A nanobody against a Rhizobium DUF736 protein

The site on this DUF736 domain-containing protein from Rhizobium poses a problem of mixed chemistry. Its strands carry phenylalanines, lysines and glycines close together, and the neighbouring loops add hydroxyl, amide and carboxylate groups. A binder has to cover the nonpolar surface without burying a charged or polar group that has no partner. The binder here is a nanobody, a single antibody domain with three variable loops, CDR1 to CDR3. All structures and binding outcomes described below are computed, and none is measured.

Target sequence: MTTIGKFKKSNNNAFSGGIFTVELQSSDVHIIPFSTPVSANAPSHRVIVGGVEIGVAWTRLAPKDGHYLRLDLDEPSFAAPIYADLFKDQIGEGFTLVLARGATPQGGG

Starting nanobody sequence: EVQLVESGGGLVQAGGSLRLSCVASGITIRNFVMAWYRQPPGNERDWVATIVESRTFYADSVKGRFTVSRDNAKNTLYLQMNSLEPEDTATYYCWDWDTFIWGQGTLVTVSS

This is the structural model for those sequences.
């Protein structure tokens, strides 16, 4: 598992933090919930980097880990989309973003 | 209590070098994610460098001149600053992404 970022959760189910990969290096990243959930299969959050939306996230449930977020980040300058999972740290208040290994995200349609 | 304490700042001539240190106390820091930021006089705090496990990332303005590293045995993060320019004048802060705390800062002044 490759750590690519760290986040802190706010009271409004939003996250702020940083992402550090070859394609994306930013400490101004916000993961913001949509105001009205449309369905269980729709994204639950948008991902904003430097004020620009570059992706979305889905809330998923793992049997032993509880809820986590799957991020799908794609920006015209990327060679390929970045897929990553945001998990709560076992110790402390933080969340760790890890690169999704070999996964192709399940897109709509 | 968890604290980050920066040191190594001072007055230096343009073209010179400084090495900043950030010592963590009150916890054992795991080598996850730590960063250096700087706040020029009268400006916002800007990102300088981040170390993520064994990988390092730098702001464009400091690439090739600054090197971030750490010594886990000493719970210390370093910033080696070479070829300093007057634009590097700022208070430099250490930031820990695991505990979300700032250090108190250390002032670097680069004179022409």
């Amino acid at each position: 598992m490759t750590t690519i970022g760290k986040f802190k959760k706010s009271n409004n189910n939003a996250f702020s933090g940083g992402i550090f990969t070859v394609e994306l290096q930013s400490s101004d990243v916000h993961i913001i919930p949509f105001s009205t959930p449309v369905s269980a299969n729709a994204p639950s959050h948008r991902v904003i980097v430097g004020g620009v939306e570059i992706g979305v996230a889905w809330t998923r449930l793992a049997p032993k880990d509880g809820h986590y977020l799957r991020l799908d980040l794609d920006e015209p300058s990327f060679a390929a989309p970045i897929y990553a999972d945001l998990f709560k740290d076992q110790i402390g208040e933080g969340f760790t973003l890890v690169l999704a290994r070999g996964a192709t995200p399940q897109g709509g349609g | 209590e968890v604290q980050l304490v920066e040191s190594g700042g001072g007055l230096v001539q343009a073209g010179g070098s400084l090495r900043l240190s950030c010592v963590a106390s009150g916890i054992t820091i795991r080598n996850f994610v730590m960063a250096w930021y700087r706040q020029p006089p009268g400006n916002e705090r800007d990102w300088v460098a981040t170390i993520v496990e064994s990988r390092t990332f730098y702001a464009d303005s400091v690439k090739g001149r600054f090197t971030v590293s750490r010594d886990n045995a000493k719970n210390t993060l370093y910033l080696q600053m070479n070829s300093l320019e007057p634009e590097d004048t700022a208070t430099y802060y250490c930031w820990d992404w695991d505990t979300f705390i700032w250090g108190q800062g250390t002032l670097v002044t680069v004179s022409s």

Residues are numbered sequentially along each chain, without an antibody numbering scheme.

In the starting model, the nanobody's CDR2 meets the target around Thr3 and Phe20. Thr50 rests against target Phe20, Val52 against Thr3 and Phe20, and Phe57 against Phe20, Thr21 and Gln25. Glu53 hydrogen-bonds to target Thr3, and Arg55 to the backbone of Thr3 and Phe20. From the framework, Trp47 also touches target Phe20, and Tyr37 hydrogen-bonds to Ser27.

Val33 in CDR1 lies against target Lys6. In CDR3, Trp97 covers target Lys6, Gly17, Gly18 and Ser27, while Asp98 forms a salt bridge with Lys6 and sits near the like charge of Asp89. Phe100 contacts target Phe7, Lys8 and Gly94. Each round mutates the best design so far and is compared with it.

Round 1. Arg30 to Glu and Asn31 to Asp, both in CDR1, are together predicted to strengthen binding. Neither position holds a steady contact with the target before or after. Elsewhere, binder Tyr37 now leans on target Ser27, Trp47 reaches Gln25, and Glu53 adds a hydrogen bond to the Thr3 backbone, while Val52 and Arg55 both let go of Phe20. The loop becomes more negative, which may suit a site bearing Lys6 and Lys8, but that is an inference, and neither mutation can be credited alone. Both are carried forward.

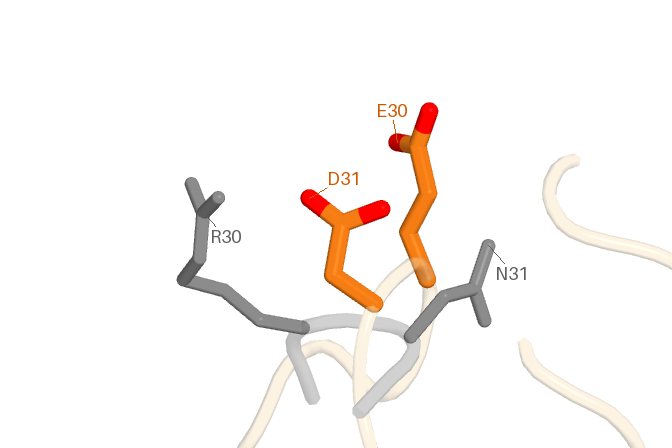
Arg30 to Glu and Asn31 to Asp, with old side chains in gray and new ones in orange; target residues, blue in these close-ups, are too distant to appear here. In every panel, a dashed line is a polar contact in that particular model; some don't hold up in repeat predictions, and the text doesn't count them.

Round 2. With Val33 to Tyr in CDR1 and Phe100 to Ser in CDR3, predicted affinity falls sharply. The variant has no reliable docked position, so its contacts cannot be read. Previously Val33 touched target Lys6, and Phe100 covered Phe7, Lys8 and Gly94. Tyrosine may be too bulky for the first spot and serine too small for the second, but the pair does not separate these possibilities. Neither is kept.

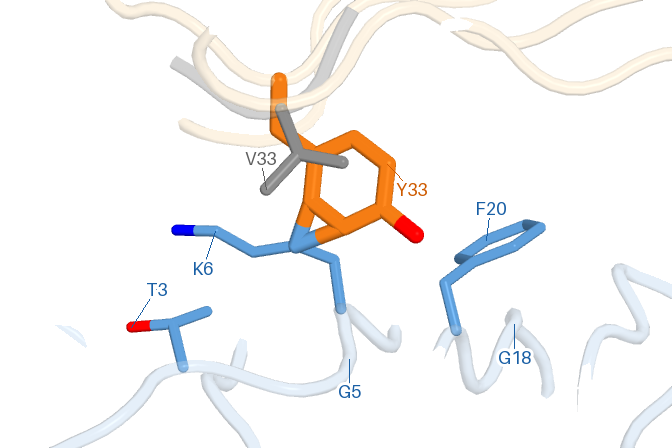
Val33 to Tyr, shown with target Thr3, Gly5, Lys6, Gly18 and Phe20.

Round 3. Phe100 to Tyr, in CDR3, is predicted to weaken binding. The ring still lies against target Phe7 and Lys8, and the residue gains a hydrogen bond to the Ser16 backbone, but the contact with Gly94 disappears. The added hydroxyl probably shifts the ring from its snug position. A hydroxyl also gives up water when it enters an interface, so a new hydrogen bond need not be a net gain. Phe100 stays.

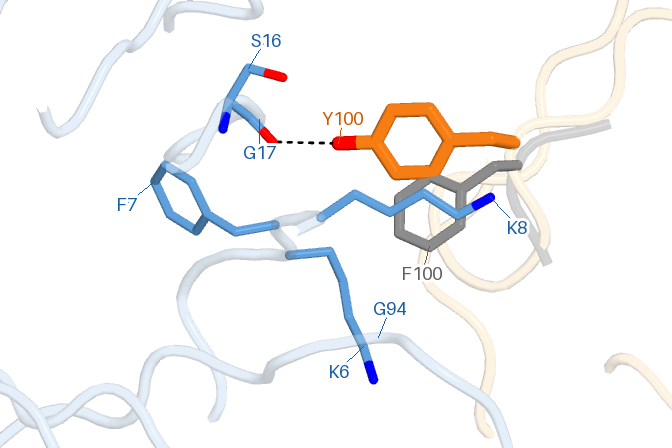
Phe100 to Tyr among target Lys6, Phe7, Lys8, Ser16, Gly17 and Gly94.

Round 4. Changing Glu53 to Leu in CDR2 makes the modelled interface deteriorate greatly. The glutamate hydrogen-bonds to both the side chain and the backbone of target Thr3, whereas leucine makes no lasting contact. A carboxylate can accept hydrogen bonds from a threonine hydroxyl and a backbone amide, and a hydrocarbon side chain can do neither. This polar attachment near the target's N-terminus therefore appears important, and Glu53 is retained.

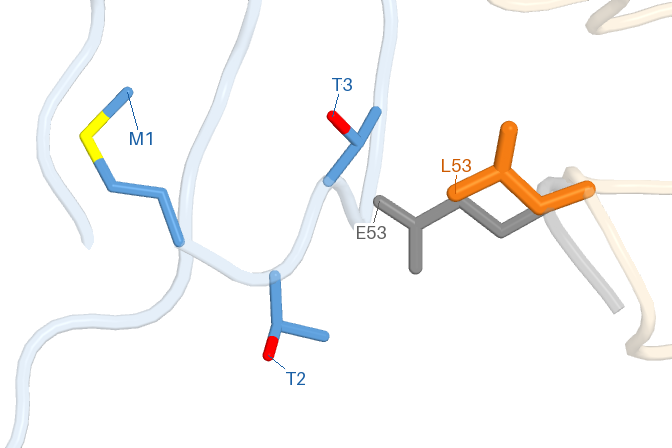
Glu53 to Leu beside target Met1, Thr2 and Thr3.

Round 5. Arg55 to Gln, also in CDR2, leaves predicted affinity about the same. The arginine's hydrogen bond to the backbone of target Thr3 is lost, and glutamine finds no steady partner. Two binder residues can thus bond to the same target residue and differ widely in value. The long, flexible arginine perhaps gains little by exchanging water for this bond. The best design so far keeps Arg55.

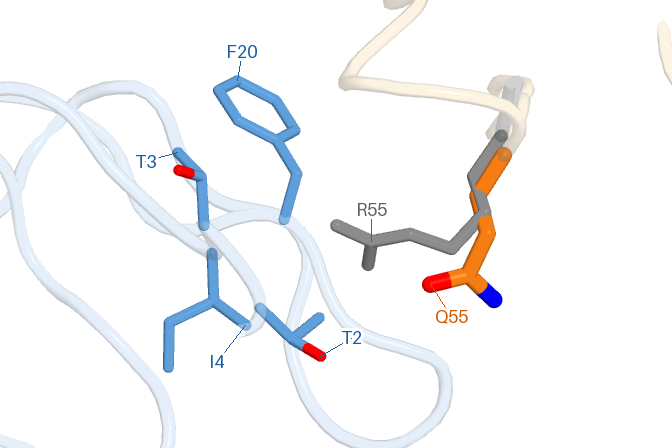
Arg55 to Gln, with target Thr2, Thr3, Ile4 and Phe20.

Round 6. After Asp98 to Gly in CDR3, the modelled interface is neither better nor worse to any clear degree. Glycine gives up the packing and salt bridge with target Lys6, but it also removes a negative charge from the vicinity of target Asp89. Binder Asp31 now forms a salt bridge with Lys6, and Glu53 loses its bond to the Thr3 backbone. The substitute salt bridge and the relief of repulsion plausibly offset the losses. The mutation is not carried forward.

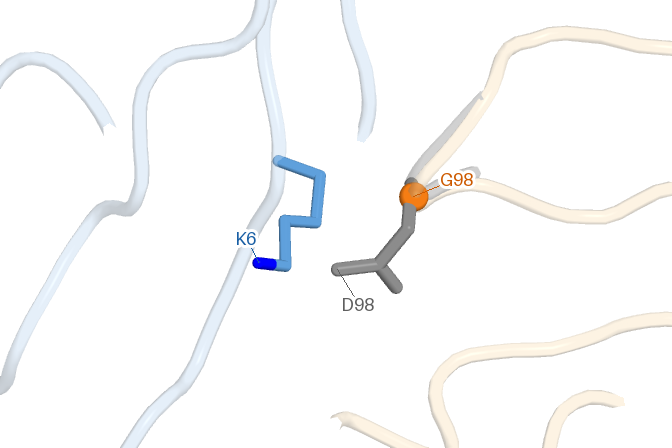
Asp98 to Gly next to target Lys6.

Round 7. Phe57 to Ala in CDR2, combined with Asp98 to Tyr in CDR3, is predicted to weaken binding severely. No trustworthy arrangement of the complex emerges. Alanine removes the ring that covered target Phe20, Thr21 and Gln25, while tyrosine puts a large neutral group where the salt bridge to Lys6 was. Round 6 suggests that the aspartate itself is dispensable, but does not show whether a ring fits in its place. Either mutation could be responsible, and both are dropped.

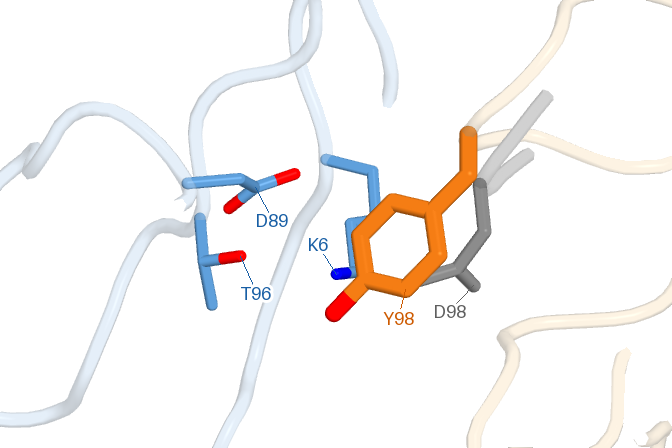
Asp98 to Tyr near target Lys6, Asp89 and Thr96, with the variant laid onto the earlier design's pose.

Round 8. Thr50 to Val, in CDR2, makes the modelled interface improve. Both residues sit against target Phe20 and have nearly the same shape, but valine carries a methyl group in place of the hydroxyl. A wholly nonpolar side chain is likely a better neighbour for the phenyl ring, with no hydroxyl to strip of water. The gain comes even though binder Tyr37 loses its hydrogen bond and packing with target Ser27. Val50 joins the best design so far.

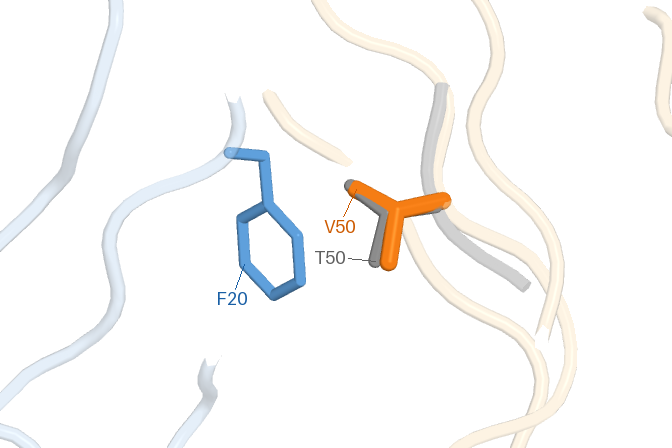
Thr50 to Val against target Phe20.

Round 9. Predicted affinity is essentially unchanged by Val52 to Ile in CDR2. Isoleucine keeps the contact with target Thr3 and extends to Ile4. There seems to be room for the extra carbon, but the added touch brings no evident benefit. Val52 remains.

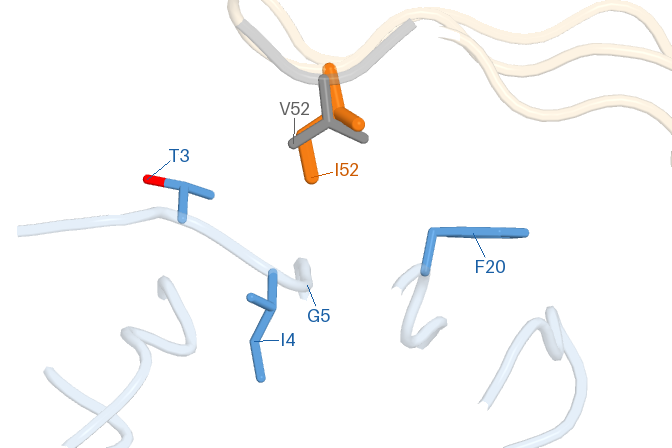
Val52 to Ile, shown with target Thr3, Ile4, Gly5 and Phe20.

Round 10. With Phe57 to Tyr in CDR2, predicted affinity holds roughly steady. The ring still covers target Phe20, Thr21 and Gln25 and now also reaches Val22, while binder Trp47 picks up Ser27. Unlike position 100, this position accommodates a hydroxyl, presumably because the ring can keep its existing contacts. With no clear gain, Phe57 is kept.

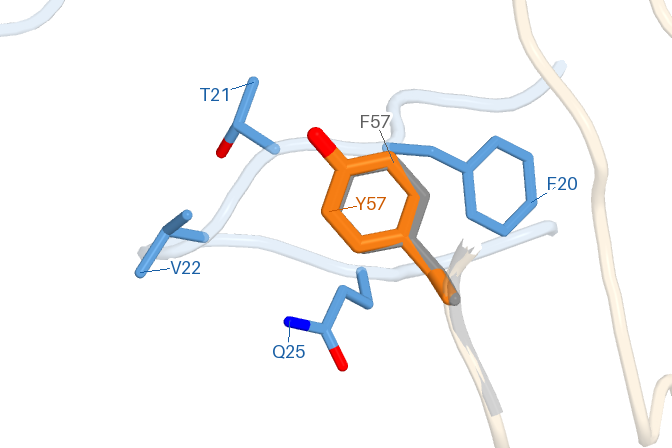
Phe57 to Tyr beside target Phe20, Thr21, Val22 and Gln25.

Round 11. When Val33 to Leu in CDR1 is paired with Val52 to Ile in CDR2, predicted affinity is lower. Leu33 touches target Gly5 as well as Lys6, and Ile52 again reaches Ile4 as well as Thr3. However, binder Glu53 loses its hydrogen bonds to Thr3, and Trp97 loses a contact it had been making with Phe20. Since Ile52 alone was neutral in round 9, the cost probably comes from Leu33 or from enlarging both residues at once. The added bulk may hold the surfaces slightly apart. Both valines stay.

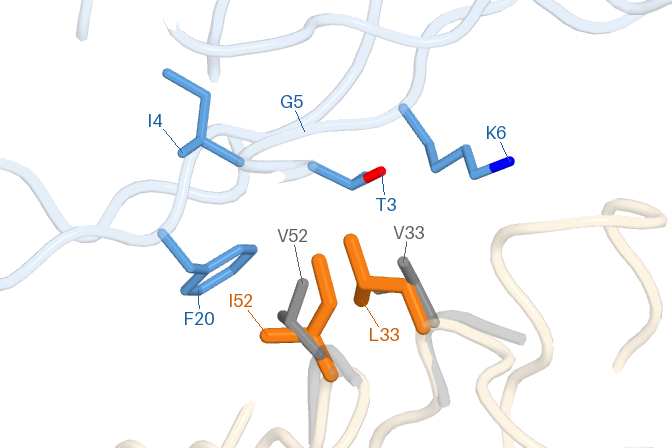
Val52 to Ile and Val33 to Leu, with target Thr3, Ile4, Gly5, Lys6 and Phe20.

Round 12. Phe100 to Arg in CDR3 makes predicted affinity fall steeply. Arginine still touches target Lys8, but places a positive charge beside it and no longer contacts Phe7 or Gly94. A phenyl ring can lie along the hydrocarbon part of a lysine without repelling its tip. The arginine probably suffers from both repulsion and lost packing, and it is not kept.

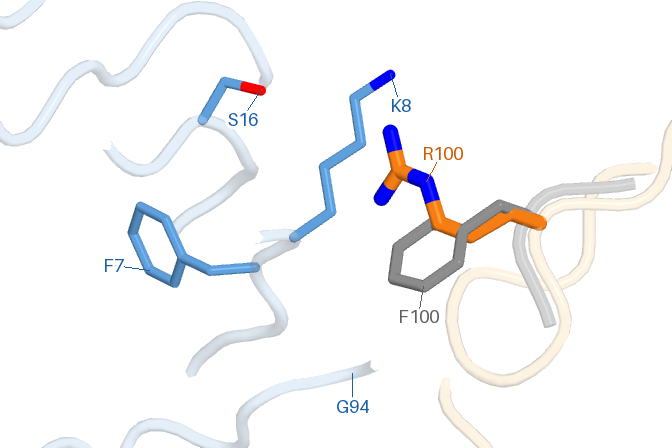
Phe100 to Arg among target Phe7, Lys8, Ser16 and Gly94.

Round 13. For Phe57 to Asn in CDR2 together with Phe100 to Met in CDR3, the modelled interface deteriorates badly. The variant cannot be placed on the target with confidence. Asparagine is small and polar where a ring covered target Phe20, Thr21 and Gln25. Methionine is nonpolar, but lacks the flat, rigid face that met Phe7, Lys8 and Gly94. Losing both rings may leave too little to hold the nanobody in place, though the share of each is unknown. Both mutations are discarded.

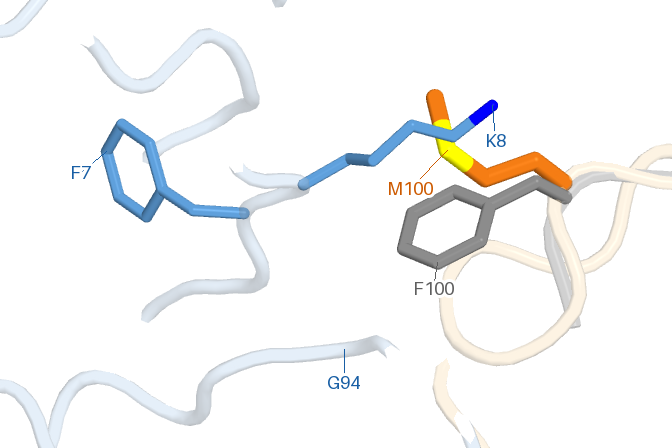
Phe100 to Met near target Phe7, Lys8 and Gly94, with the variant superimposed on the earlier design's pose.

Round 14. Arg55 to Lys in CDR2 and Phe100 to Tyr in CDR3 together give a much lower predicted affinity. Lys55 only grazes target Thr2 and loses the bond to the Thr3 backbone. Tyr100 stays against Phe7 and Lys8 and hydrogen-bonds to the Lys8 backbone, but again leaves Gly94. Tyrosine was already unfavorable in round 3, whereas losing the Arg55 bond cost little in round 5, so the contacts do not fully explain a drop this large. Neither mutation is adopted.

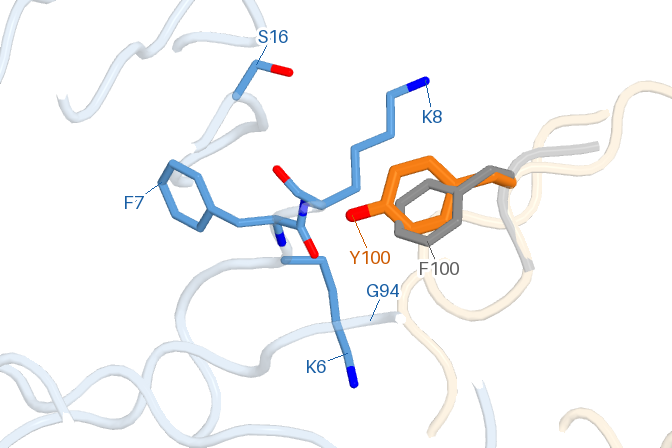
Phe100 to Tyr, shown with target Lys6, Phe7, Lys8, Ser16 and Gly94.

Round 15. The combination of Phe57 to Leu in CDR2 and Phe100 to Tyr in CDR3 is predicted to weaken binding greatly. Leu57 keeps target Phe20 and Thr21 but does not reach Gln25. Tyr100 touches Lys8 and bonds to its backbone, losing both Phe7 and Gly94. Binder Trp47 also comes away from target Phe20, while Arg55 regains its bond to that residue's backbone. Packing thins in both regions, and the new hydrogen bonds apparently cannot compensate. The best design so far is unchanged.

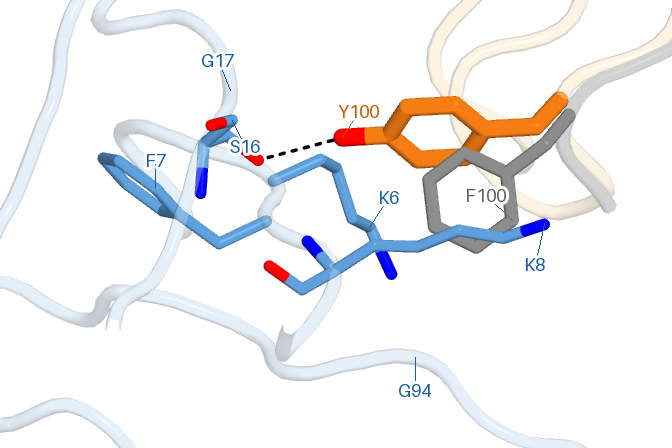
Phe100 to Tyr, with target Lys6, Phe7, Lys8, Ser16, Gly17 and Gly94 around it.

Round 16. With Phe100 to Pro in CDR3, predicted affinity is far lower. Proline makes only a glancing contact with target Lys8 and none with Phe7 or Gly94, although binder Arg55 again bonds to the Phe20 backbone. Proline's small ring cannot span the surface that phenylalanine covers, and its constrained backbone may also distort the loop. Phe100 is retained.

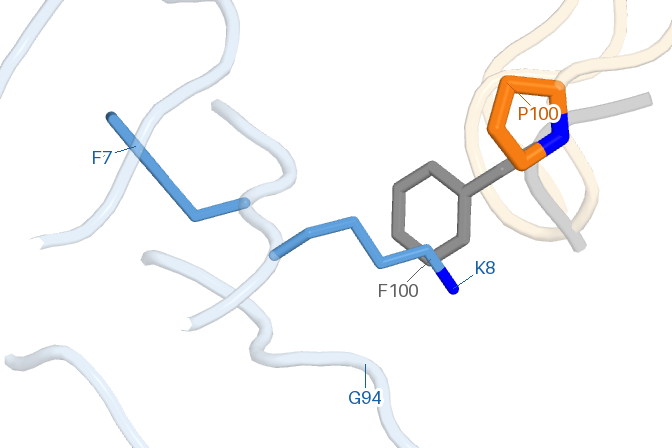
Phe100 to Pro near target Phe7, Lys8 and Gly94.

Round 17. Predicted affinity rises with Thr99 to Leu in CDR3. Neither residue has a steady contact with the target, so the contacts do not explain the gain. Position 99 lies in the stretch that carries binder Trp97, Asp98 and Phe100, and leucine might favor a loop shape that presents them well, but this is conjecture. Leu99 is carried forward.

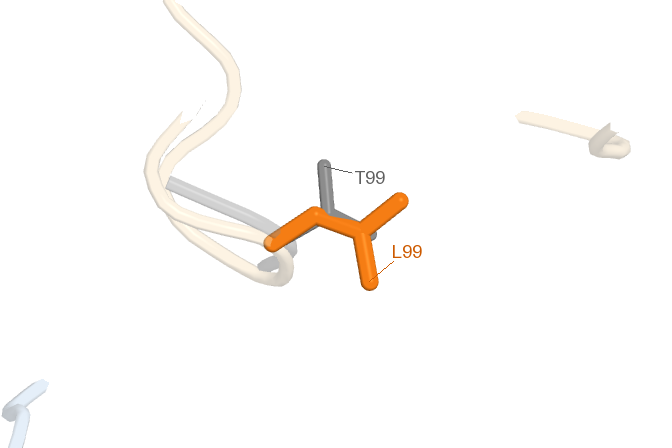
Thr99 to Leu, with no target residue near enough to be drawn.

Round 18. On its own, Phe57 to Leu in CDR2 makes the modelled interface deteriorate. As in round 15, leucine touches target Phe20 and Thr21 but misses Gln25, and binder Trp47 loses Phe20. Hydrogen bonds return from binder Tyr37 to target Ser27 and from Arg55 to the Phe20 backbone, without making up the difference. Given that tyrosine was tolerated here, the position seems to need the breadth of an aromatic ring as well as nonpolar character. Phe57 stays.

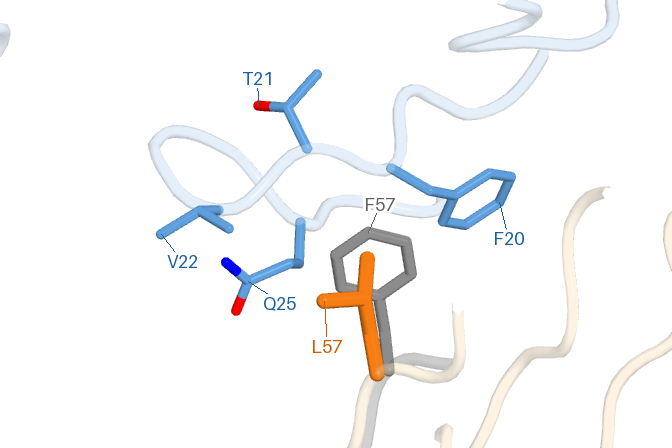
Phe57 to Leu beside target Phe20, Thr21, Val22 and Gln25.

The best design overall is the one from round 17, carrying Arg30 to Glu, Asn31 to Asp, Thr50 to Val and Thr99 to Leu. Its predicted binding is far stronger than that of the starting nanobody, and its interface is modelled with confidence.

Final nanobody sequence: EVQLVESGGGLVQAGGSLRLSCVASGITIEDFVMAWYRQPPGNERDWVAVIVESRTFYADSVKGRFTVSRDNAKNTLYLQMNSLEPEDTATYYCWDWDLFIWGQGTLVTVSS

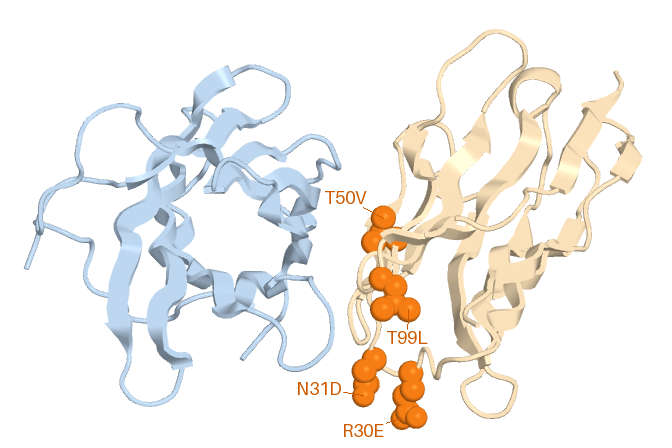
The whole final complex, with the target in pale blue, the nanobody in pale orange and the side chains that differ from the start as orange spheres.

For this target, the predictions favor a binder with two aromatic anchors and a polar one. At position 100 they favor phenylalanine, lying across target Phe7, Lys8 and Gly94. At position 57 they favor phenylalanine or tyrosine, spanning target Phe20, Thr21 and Gln25. At position 53 they favor glutamate, hydrogen-bonded to target Thr3. Around target Phe20, nonpolar company is preferred, with valine doing better than threonine at binder position 50. Binder Trp47 and Trp97 also contact that ring in the final model, and Trp97 extends over Lys6, Gly17, Gly18 and Ser27, though neither tryptophan is tested by mutation.

Away from direct contact, the predictions favor the acidic pair at binder positions 30 and 31 and leucine at 99, for reasons that remain uncertain. There is some latitude for isoleucine at 52, glutamine at 55 and glycine at 98, the last perhaps because Asp31 can take over target Lys6. Valine is the safest choice at 33, although larger residues appear there only alongside other mutations. The predictions argue against a positive charge next to target Lys8, a hydrocarbon in place of Glu53, a smaller side chain at 57 or 100, and any hydrogen bond gained at the expense of those rings' packing.